# Design review: a minibinder for a RecX family regulator

The target is a RecX family transcriptional regulator from the Terrabacteria group: MTRGPEFEKARAEAAAFIGITASKSSGRVRQNLLKKGFDKAMADQAVLYFIERGYIDDERAAEAIARRYQGRKLRSQRMMAQVFIQNGIDRDLACRAAGRLPDDRETALELCRAQSSSDEETLLKLLLRRGYPHGLAREAVKNHMKKENE

The starting design is a 63-residue minibinder: MESDEDVFRQLMAKIREAKSLDDVEFLRDYVDFYSMLSGKGKLSENELKVLYRELDEAEKRLS

Predicted complex (target, then binder):
Amino acid sequence: MTRGPEFEKARAEAAAFIGITASKSSGRVRQNLLKKGFDKAMADQAVLYFIERGYIDDERAAEAIARRYQGRKLRSQRMMAQVFIQNGIDRDLACRAAGRLPDDRETALELCRAQSSSDEETLLKLLLRRGYPHGLAREAVKNHMKKENE
Amino acid sequence: MESDEDVFRQLMAKIREAKSLDDVEFLRDYVDFYSMLSGKGKLSENELKVLYRELDEAEKRLS
């Protein structure tokens, strides 16, 4: 019987980690089970069980992750792809999900607006740390400073 | 401000809202976690009994 006591424990542990929102990635659920001492085969079986029933969906997980990076936490599309990968989403899906996010020009300006009373140099350093390309970052800061004077 | 929602209330609401037998099975796994939890601080024996009864009722409703 595929529902042996060990599998039932893996399912219970995974269900609690997935939670009612059901927004965890397959990679995060698998890693949680491995951390709790289940072997790879059991973890993979439990993850597949919940994927088949719709309680793990990496598209939904990517959307949930993206919601955590708004306002002062905004990052470039390129950096968001890395965030998705770090959160257990495969590279191809991560790149596609990042490509569906708002354009870097828009989010760079929004990030500048989220900063209170920052000078041009400080804003540029921040945008570079958030993964925005140099040229785009300079343009965004200049446009932001121009609107501040209007 | 919604600050004191507990696990029992959340699970009761979800069980009553369940739309499919798959939902009931997921929620049963979730409740099973708390029935097996060492320390058992978040759900009492009586709360678990009520949750399993509600799961059984939801299963009948959706069958």
């Amino acid at each position: 019987m595929t529902r042996g006591p060990e599998f039932e424990k893996a399912r219970a542990e995974a269900a609690a980690f997935i939670g009612i929102t059901a927004s965890k990635s397959s990679g995060r659920v698998r890693q949680n089970l491995l951390k709790k001492g289940f072997d790879k085969a059991m973890a993979d079986q439990a993850v597949l069980y919940f994927i088949e029933r719709g309680y793990i969906d990496d598209e939904r997980a990517a959307e949930a992750i993206a919601r955590r990076y708004q306002g002062r936490k905004l990052r470039s599309q390129r950096m968001m792809a890395q965030v998705f990968i770090q959160n257990g989403i495969d590279r191809d899906l991560a790149c596609r999900a990042a490509g569906r996010l708002p354009d870097d020009r828009e989010t760079a300006l929004e990030l500048c607006r989220a900063q209170s009373s920052s000078d041009e140099e400080t804003l540029l350093k921040l945008l570079l740390r958030r993964g925005y390309p140099h040229g785009l970052a300079r343009e965004a800061v200049k446009n932001h400073m121009k609107k501040e004077n209007e | 401000m919604e600050s004191d929602e507990d696990v029992f209330r959340q699970l009761m609401a979800k069980i009553r809202e369940a739309k499919s037998l798959d939902d009931v099975e997921f929620l049963r796994d979730y409740v099973d976690f708390y029935s097996m939890l060492s320390g058992k601080g978040k759900l009492s024996e009586n709360e678990l009994k009520v949750l399993y009864r509600e799961l059984d009722e939801a299963e009948k409703r959706l069958s």

The site combines a helical patch of small target side chains (A12, A15, A16) with the larger I18 and F50 and the loop residues G19, I20 and Y55. The target's K9, R11 and E13 add charge. Most binder contacts come from helix 2, through D23, E25, F26, D29, Y30, F33 and M36, while Q10 and K14 on helix 1 rest against target I20.

Structures and outcomes are both computed, not measured: each mutation is judged by how a structure prediction model scores the interface. Every mutant is made from the best design so far and compared with it, and only superior ones are carried forward.

## 1. F26Y

F26Y is far inferior by the score. Binder F26 sits among target A15, I18, F50 and Y55, and the tyrosine mutant cannot be placed with confidence. The added hydroxyl is probably costly to bury in such nonpolar surroundings.

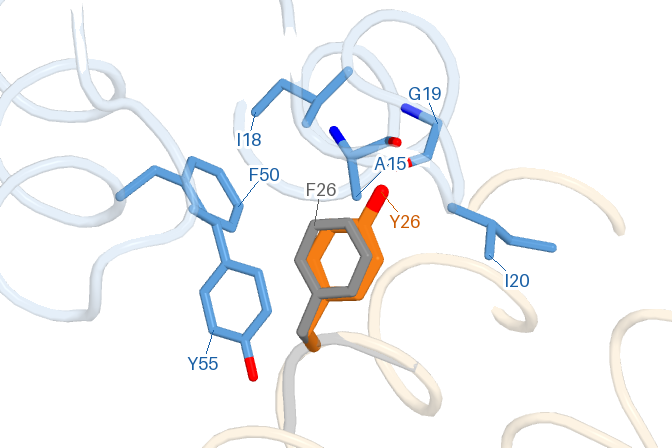
F26Y laid onto the earlier pose near target A15, I18, F50 and Y55, with the old side chain gray, the new one orange and target residues blue. Each close-up shows one of several predicted models, with close polar atoms joined by dashes; only those that persist from model to model count as bonds in the text.

## 2. E25D

By the score, E25D is far inferior. Binder E25 forms a salt bridge with target R11, whereas the mutant has no reliable docking geometry. Aspartate holds the same charge closer to the backbone and is less favorable in a helix; either could matter.

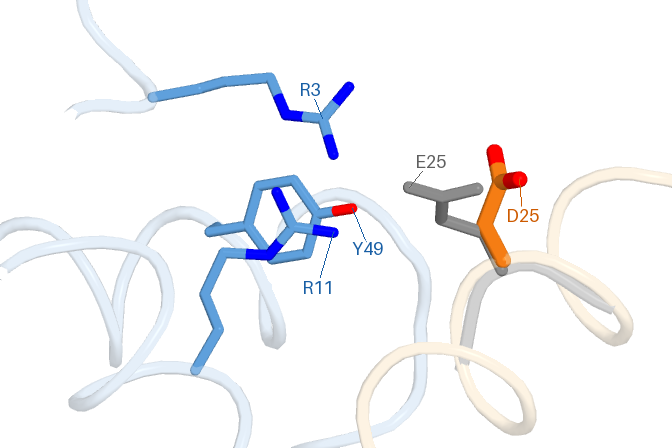
E25D laid onto the earlier pose, with target R3, R11 and Y49.

## 3. D23Y

D23Y is inferior by the score. Binder D23 hydrogen-bonds to target Y55, and with tyrosine the binder's placement becomes uncertain. A bulky neutral ring may be a poor substitute for a compact carboxylate that readily accepts hydrogen bonds.

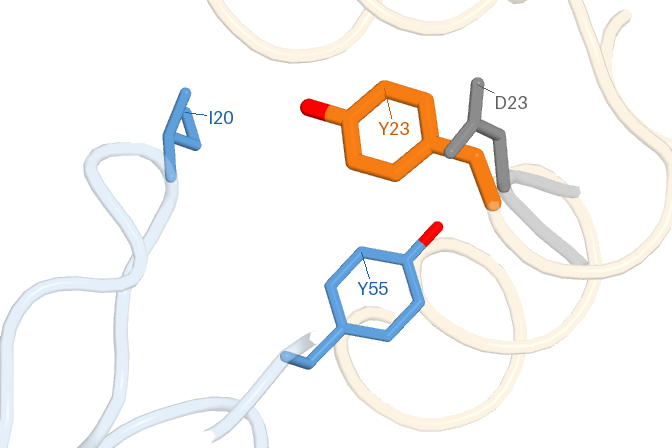
D23Y laid onto the earlier pose, with target I20 and Y55.

## 4. D23T

The D23T mutant also scores as inferior. No dependable complex shows whether the hydrogen bond to target Y55 survives. Threonine is small and polar, which suggests that those properties alone cannot replace the binder's carboxylate.

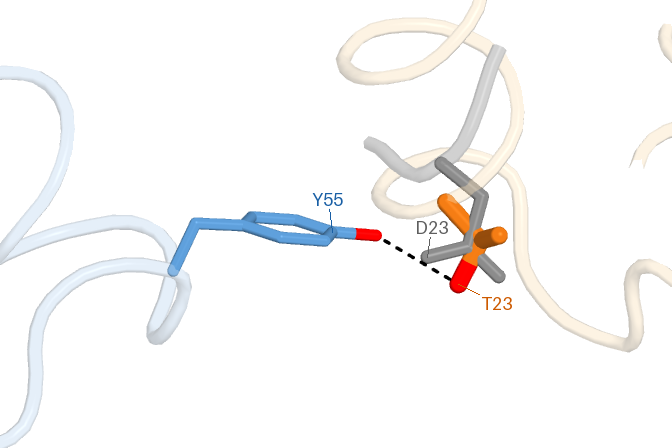
D23T beside target Y55.

## 5. M36E

M36E is inferior by the score. Binder M36 lies against target K9. Glutamate could in principle pair with that lysine, but the mutant is not docked convincingly. Nonpolar contact with the lysine's carbon chain may suit this spot better than an opposite charge.

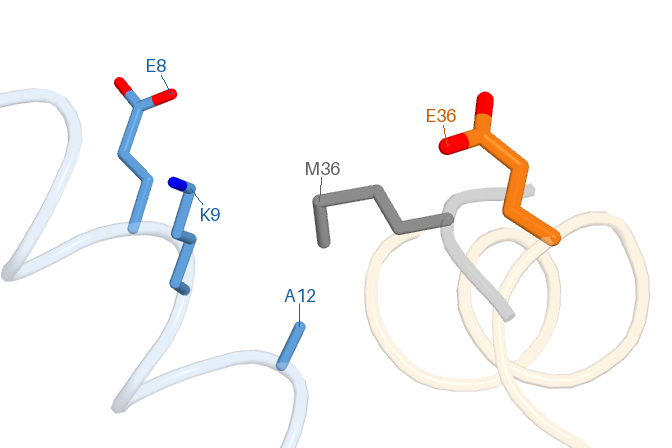
M36E with target E8, K9 and A12.

## 6. F33N

F33N leaves the score about level and is not kept. Binder F33 covers target A12, E13 and A16. In the mutant the binder shifts, and N33 hydrogen-bonds to target R11 and Y49 while touching Y49 and F50.

Binder L11 now meets target I20, binder D29 forms a salt bridge with target R53, and binder Y30 hydrogen-bonds to the backbone of target A15. In exchange, binder D23, E25 and F26 lose their respective contacts with target Y55, R11 and A15. The tie seems to reflect a different arrangement, so it says little about asparagine in the original one.

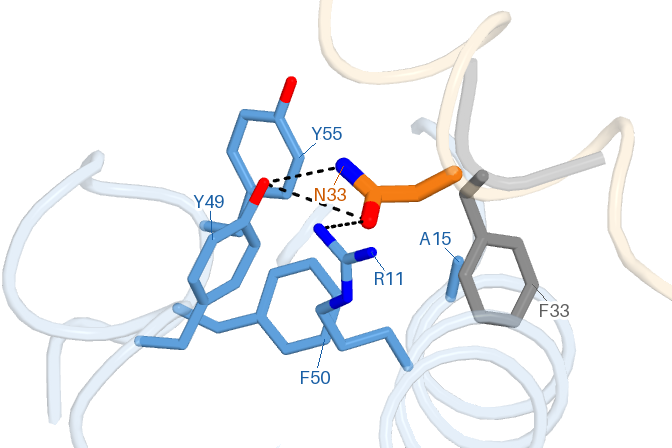
F33N with the old binder laid onto the new pose, near target R11, Y49 and F50.

## 7. F33Y

F33Y is superior by the score and becomes the best design so far. Binder Y33 covers target A12, E13 and A16, just as phenylalanine does. A flat ring suits the low surface formed by alanines, and the hydroxyl may be comfortable at its polar edge, but the unchanged contacts do not explain the gain.

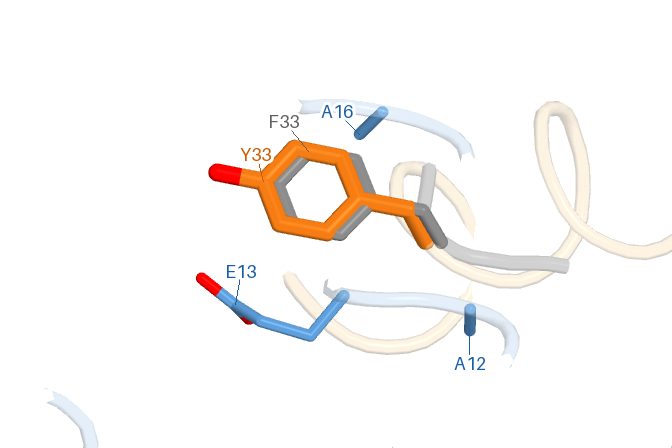
F33Y with target A12, E13 and A16.

## 8. E25Y+D29Y

The score rates E25Y+D29Y far inferior. In the best design so far, both binder acids form salt bridges with target R11, and E25 also hydrogen-bonds to target Y49. The mutant's position on the target is unresolved. Leaving R11 without these acidic partners, or crowding neighboring helical turns with rings, could be responsible; neither mutation can be blamed alone.

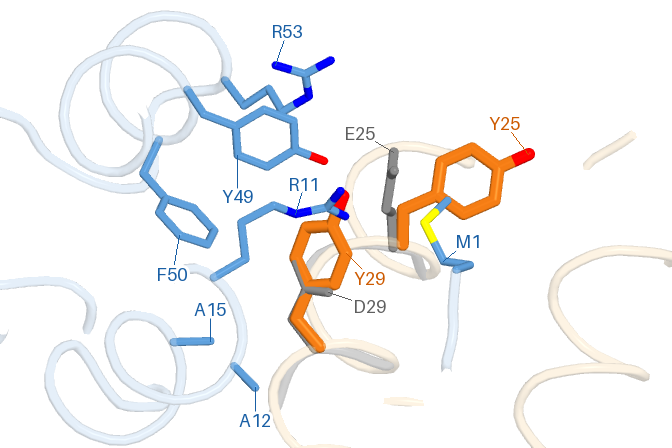
E25Y+D29Y laid onto the earlier pose, near target R11, Y49, F50 and R53.

## 9. F26Y

On the design carrying Y33, F26Y is inferior by the score. Binder Y26 retains the contacts with target A15, I18, F50 and Y55 and adds a hydrogen bond to the backbone of target G19. Binder D22 and D23 also gain backbone hydrogen bonds to target Y55. These additions apparently fail to repay the cost of taking a hydroxyl out of water.

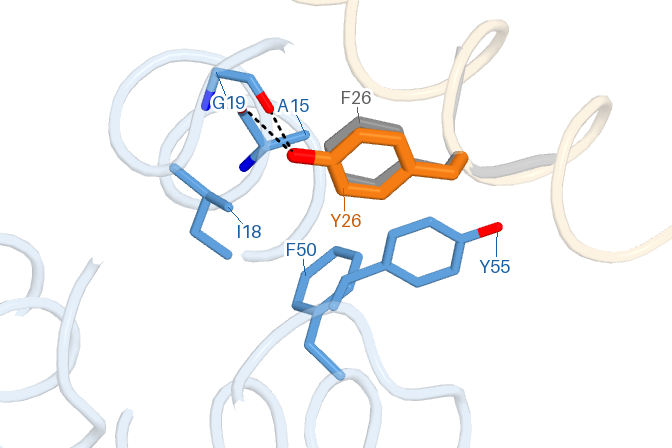
F26Y among target A15, I18, G19, F50 and Y55.

## 10. E25F

E25F proves superior by the score and is carried forward. The binder gives up this position's salt bridge to target R11 and hydrogen bond to target Y49, and F25 only grazes Y49. Next door, binder F26 gains contact with target G19. The E25 salt bridge is therefore dispensable here, and the benefit may come indirectly, from how helix 2 settles.

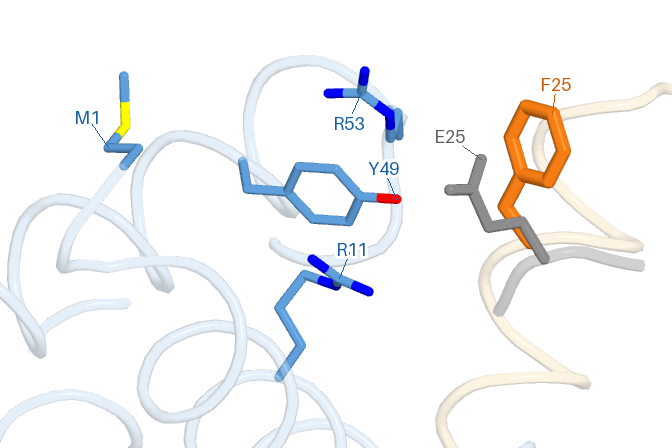
E25F with target M1, R11, Y49 and R53.

## 11. G39E

G39E is superior by the score and joins the best design so far. Neither residue at this binder loop position touches the target consistently. Elsewhere, binder D29, Y30 and L37 gain contacts with target F50, A16 and K9 respectively, while binder Y30 leaves target A15 and binder M36 leaves target A12. Replacing a flexible glycine may restrain the loop and adjust the adjoining helix.

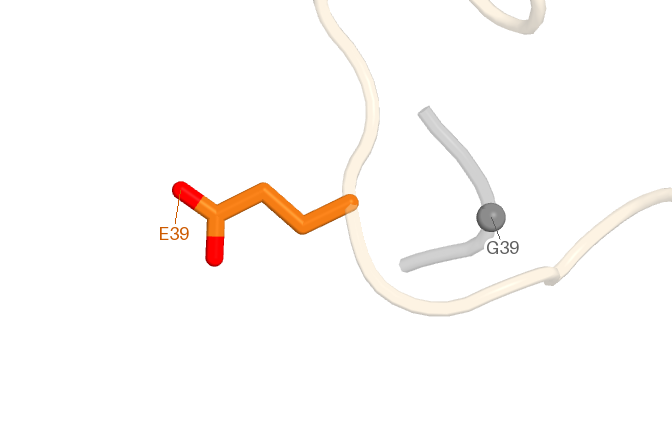
G39E with the old binder laid onto the new pose and no target residue close enough to draw.

## 12. Y30W

By the score, Y30W is far inferior. Binder Y30 lies across target A16, G19 and I20, where a helix gives way to a loop. Tryptophan yields no trustworthy complex. Its larger ring system may not fit so close to the target's backbone.

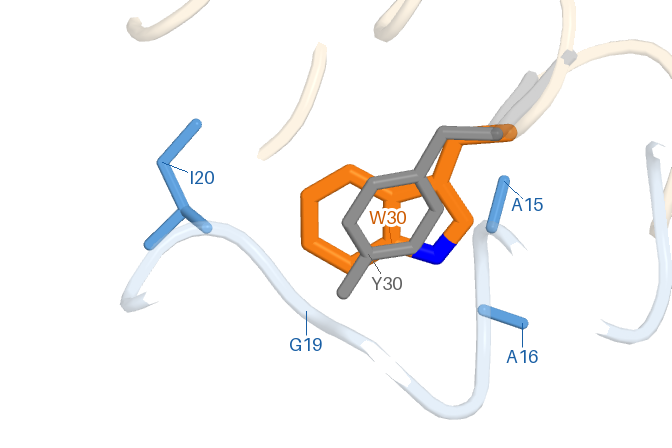
Y30W with target A15, A16, G19 and I20.

## 13. Q10M+L62V

Q10M+L62V is superior by the score, and both mutations are kept. Binder Q10 by now only brushes target I20, whereas M10 rests against it, a natural pairing of nonpolar side chains. Binder position 62, on helix 3, has no persistent target contact before or after. M10 offers the more direct explanation, but the two effects are not separated.

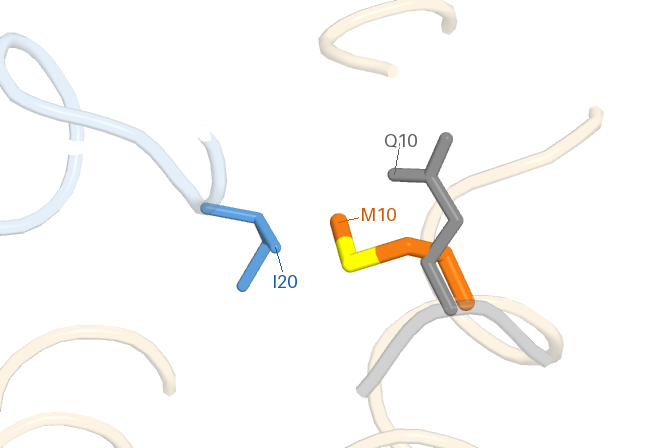
Q10M beside target I20.

## 14. F25D+G41S

F25D+G41S comes out far inferior by the score. Binder F25 makes only glancing contact with target Y49, and G41, in a binder loop, makes no lasting contact. The mutant cannot be reliably positioned. The result echoes E25D and suggests that aspartate is unsuitable at 25, although the loop may also need its glycine.

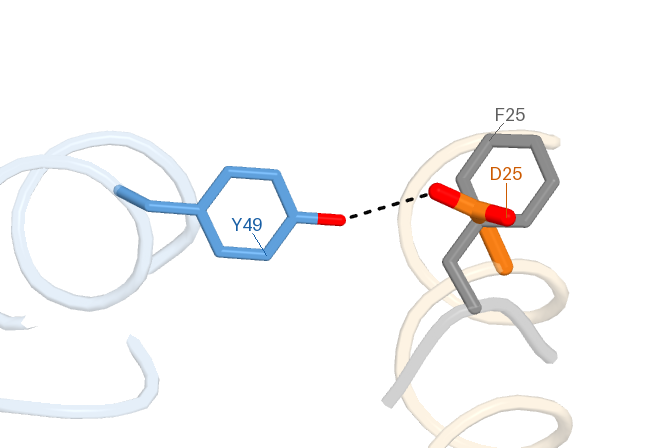
F25D beside target Y49.

## 15. F26Y

In this later background, F26Y is again inferior by the score. Binder F26 contacts target A15, I18, G19, F50 and Y55. Y26 occupies the same pocket and hydrogen-bonds to the backbone of target A15 and G19. The pocket appears to prefer a plain ring even when a hydroxyl can find partners.

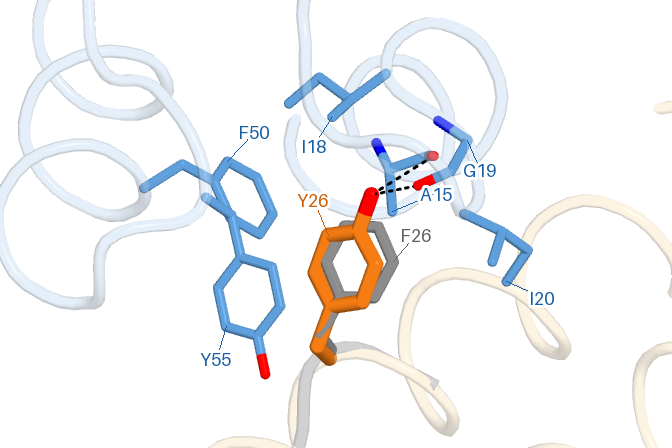
F26Y among target A15, I18, G19, I20, F50 and Y55.

## 16. D23V

The score marks D23V as inferior. The hydrogen bond from binder D23 to target Y55 gives way to a faint touch, since valine's side chain has no polar group. Together with the tyrosine and threonine mutants, this points to a preference for the carboxylate.

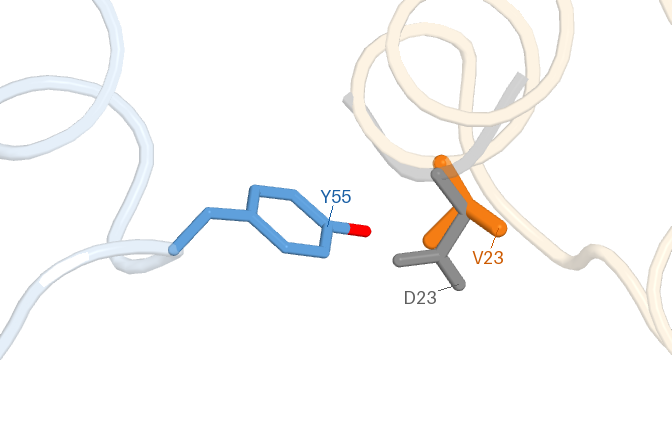
D23V beside target Y55.

## 17. K60A

K60A is roughly equivalent by the score and is not adopted. Neither lysine nor alanine at this position on binder helix 3 engages the target steadily, which fits the lack of effect.

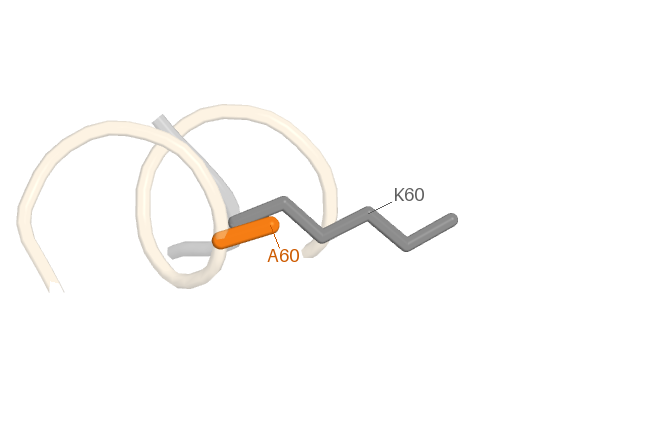
K60A, with no target residue close enough to draw.

## 18. Y30D

Y30D is far inferior by the score. It removes the binder ring that covers target A16, G19 and I20, and the resulting complex is uncertain. A short, charged side chain probably cannot cover this nonpolar patch. Taken with Y30W, the result suggests that both size and chemistry matter.

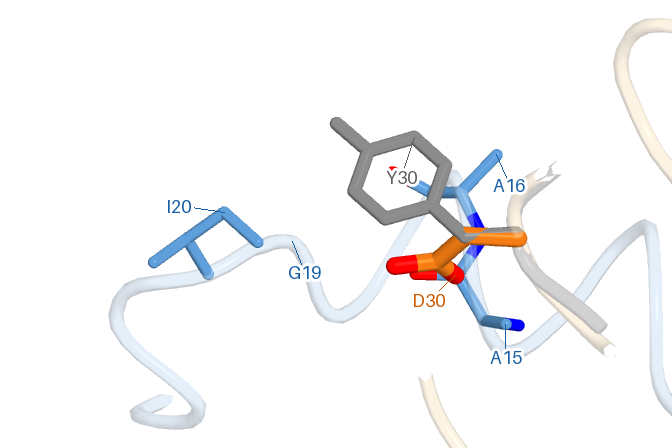
Y30D laid onto the earlier pose, with target A15, A16, G19 and I20.

## 19. L37W

The L37W mutant is inferior by the score. Binder L37 touches target K9, A12 and E13. Tryptophan keeps K9 and reaches target F38 but loses A12 and E13, so its bulk seems to carry it away from the surface that leucine fits.

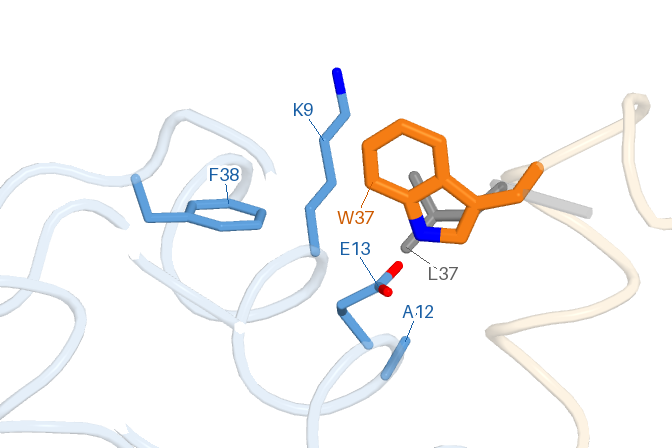
L37W with target K9, A12, E13 and F38.

## The resulting design

The best design overall carries Q10M+E25F+F33Y+G39E+L62V: MESDEDVFRMLMAKIREAKSLDDVFFLRDYVDYYSMLSEKGKLSENELKVLYRELDEAEKRVS

It is far superior to the starting design by the score, and its interface is predicted with confidence.

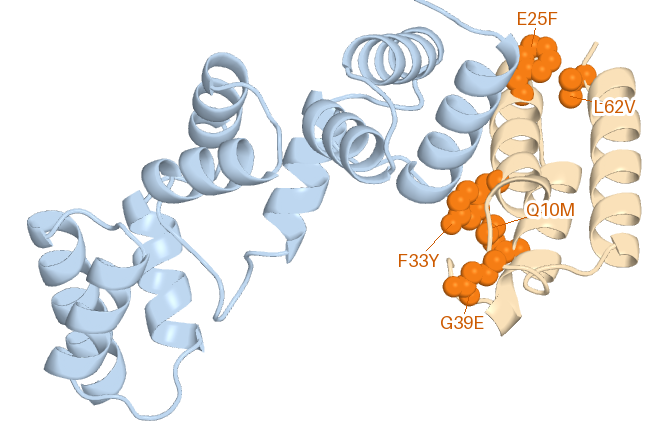
The whole final complex, with the target pale blue, the binder pale orange and side chains that differ from the start as orange spheres.

## What this target wants from a binder

The predictions favor a helix that presents a row of well-fitted aromatic rings. Binder position 26 prefers phenylalanine in the pocket of target A15, I18, G19, F50 and Y55. Tyrosine is favored at binder position 30, over target A16, G19 and I20, and at 33, over target A12, E13 and A16. Medium-sized nonpolar side chains extend this surface: binder M36 and L37 at target K9, and binder M10, alongside K14, at target I20. The evidence for M10 comes only from a double mutant.

The favored polar contacts are binder D23 with target Y55 and binder D29 with target R11, though D29 is never changed alone. Binder D22 also rests on target R53, but its role is untested. Phenylalanine is preferred to glutamate at binder position 25, and glutamate to glycine at 39, although F25 and E39 make little or no direct contact.

On the binder, the predictions argue against a hydroxyl on the ring at 26, tryptophan or aspartate at 30, aspartate at 25, glutamate at 36, tryptophan at 37, paired tyrosines at 25 and 29, and tyrosine, threonine or valine at 23. At the center of this site, they favor a close nonpolar fit over added bulk or extra hydrogen bonds.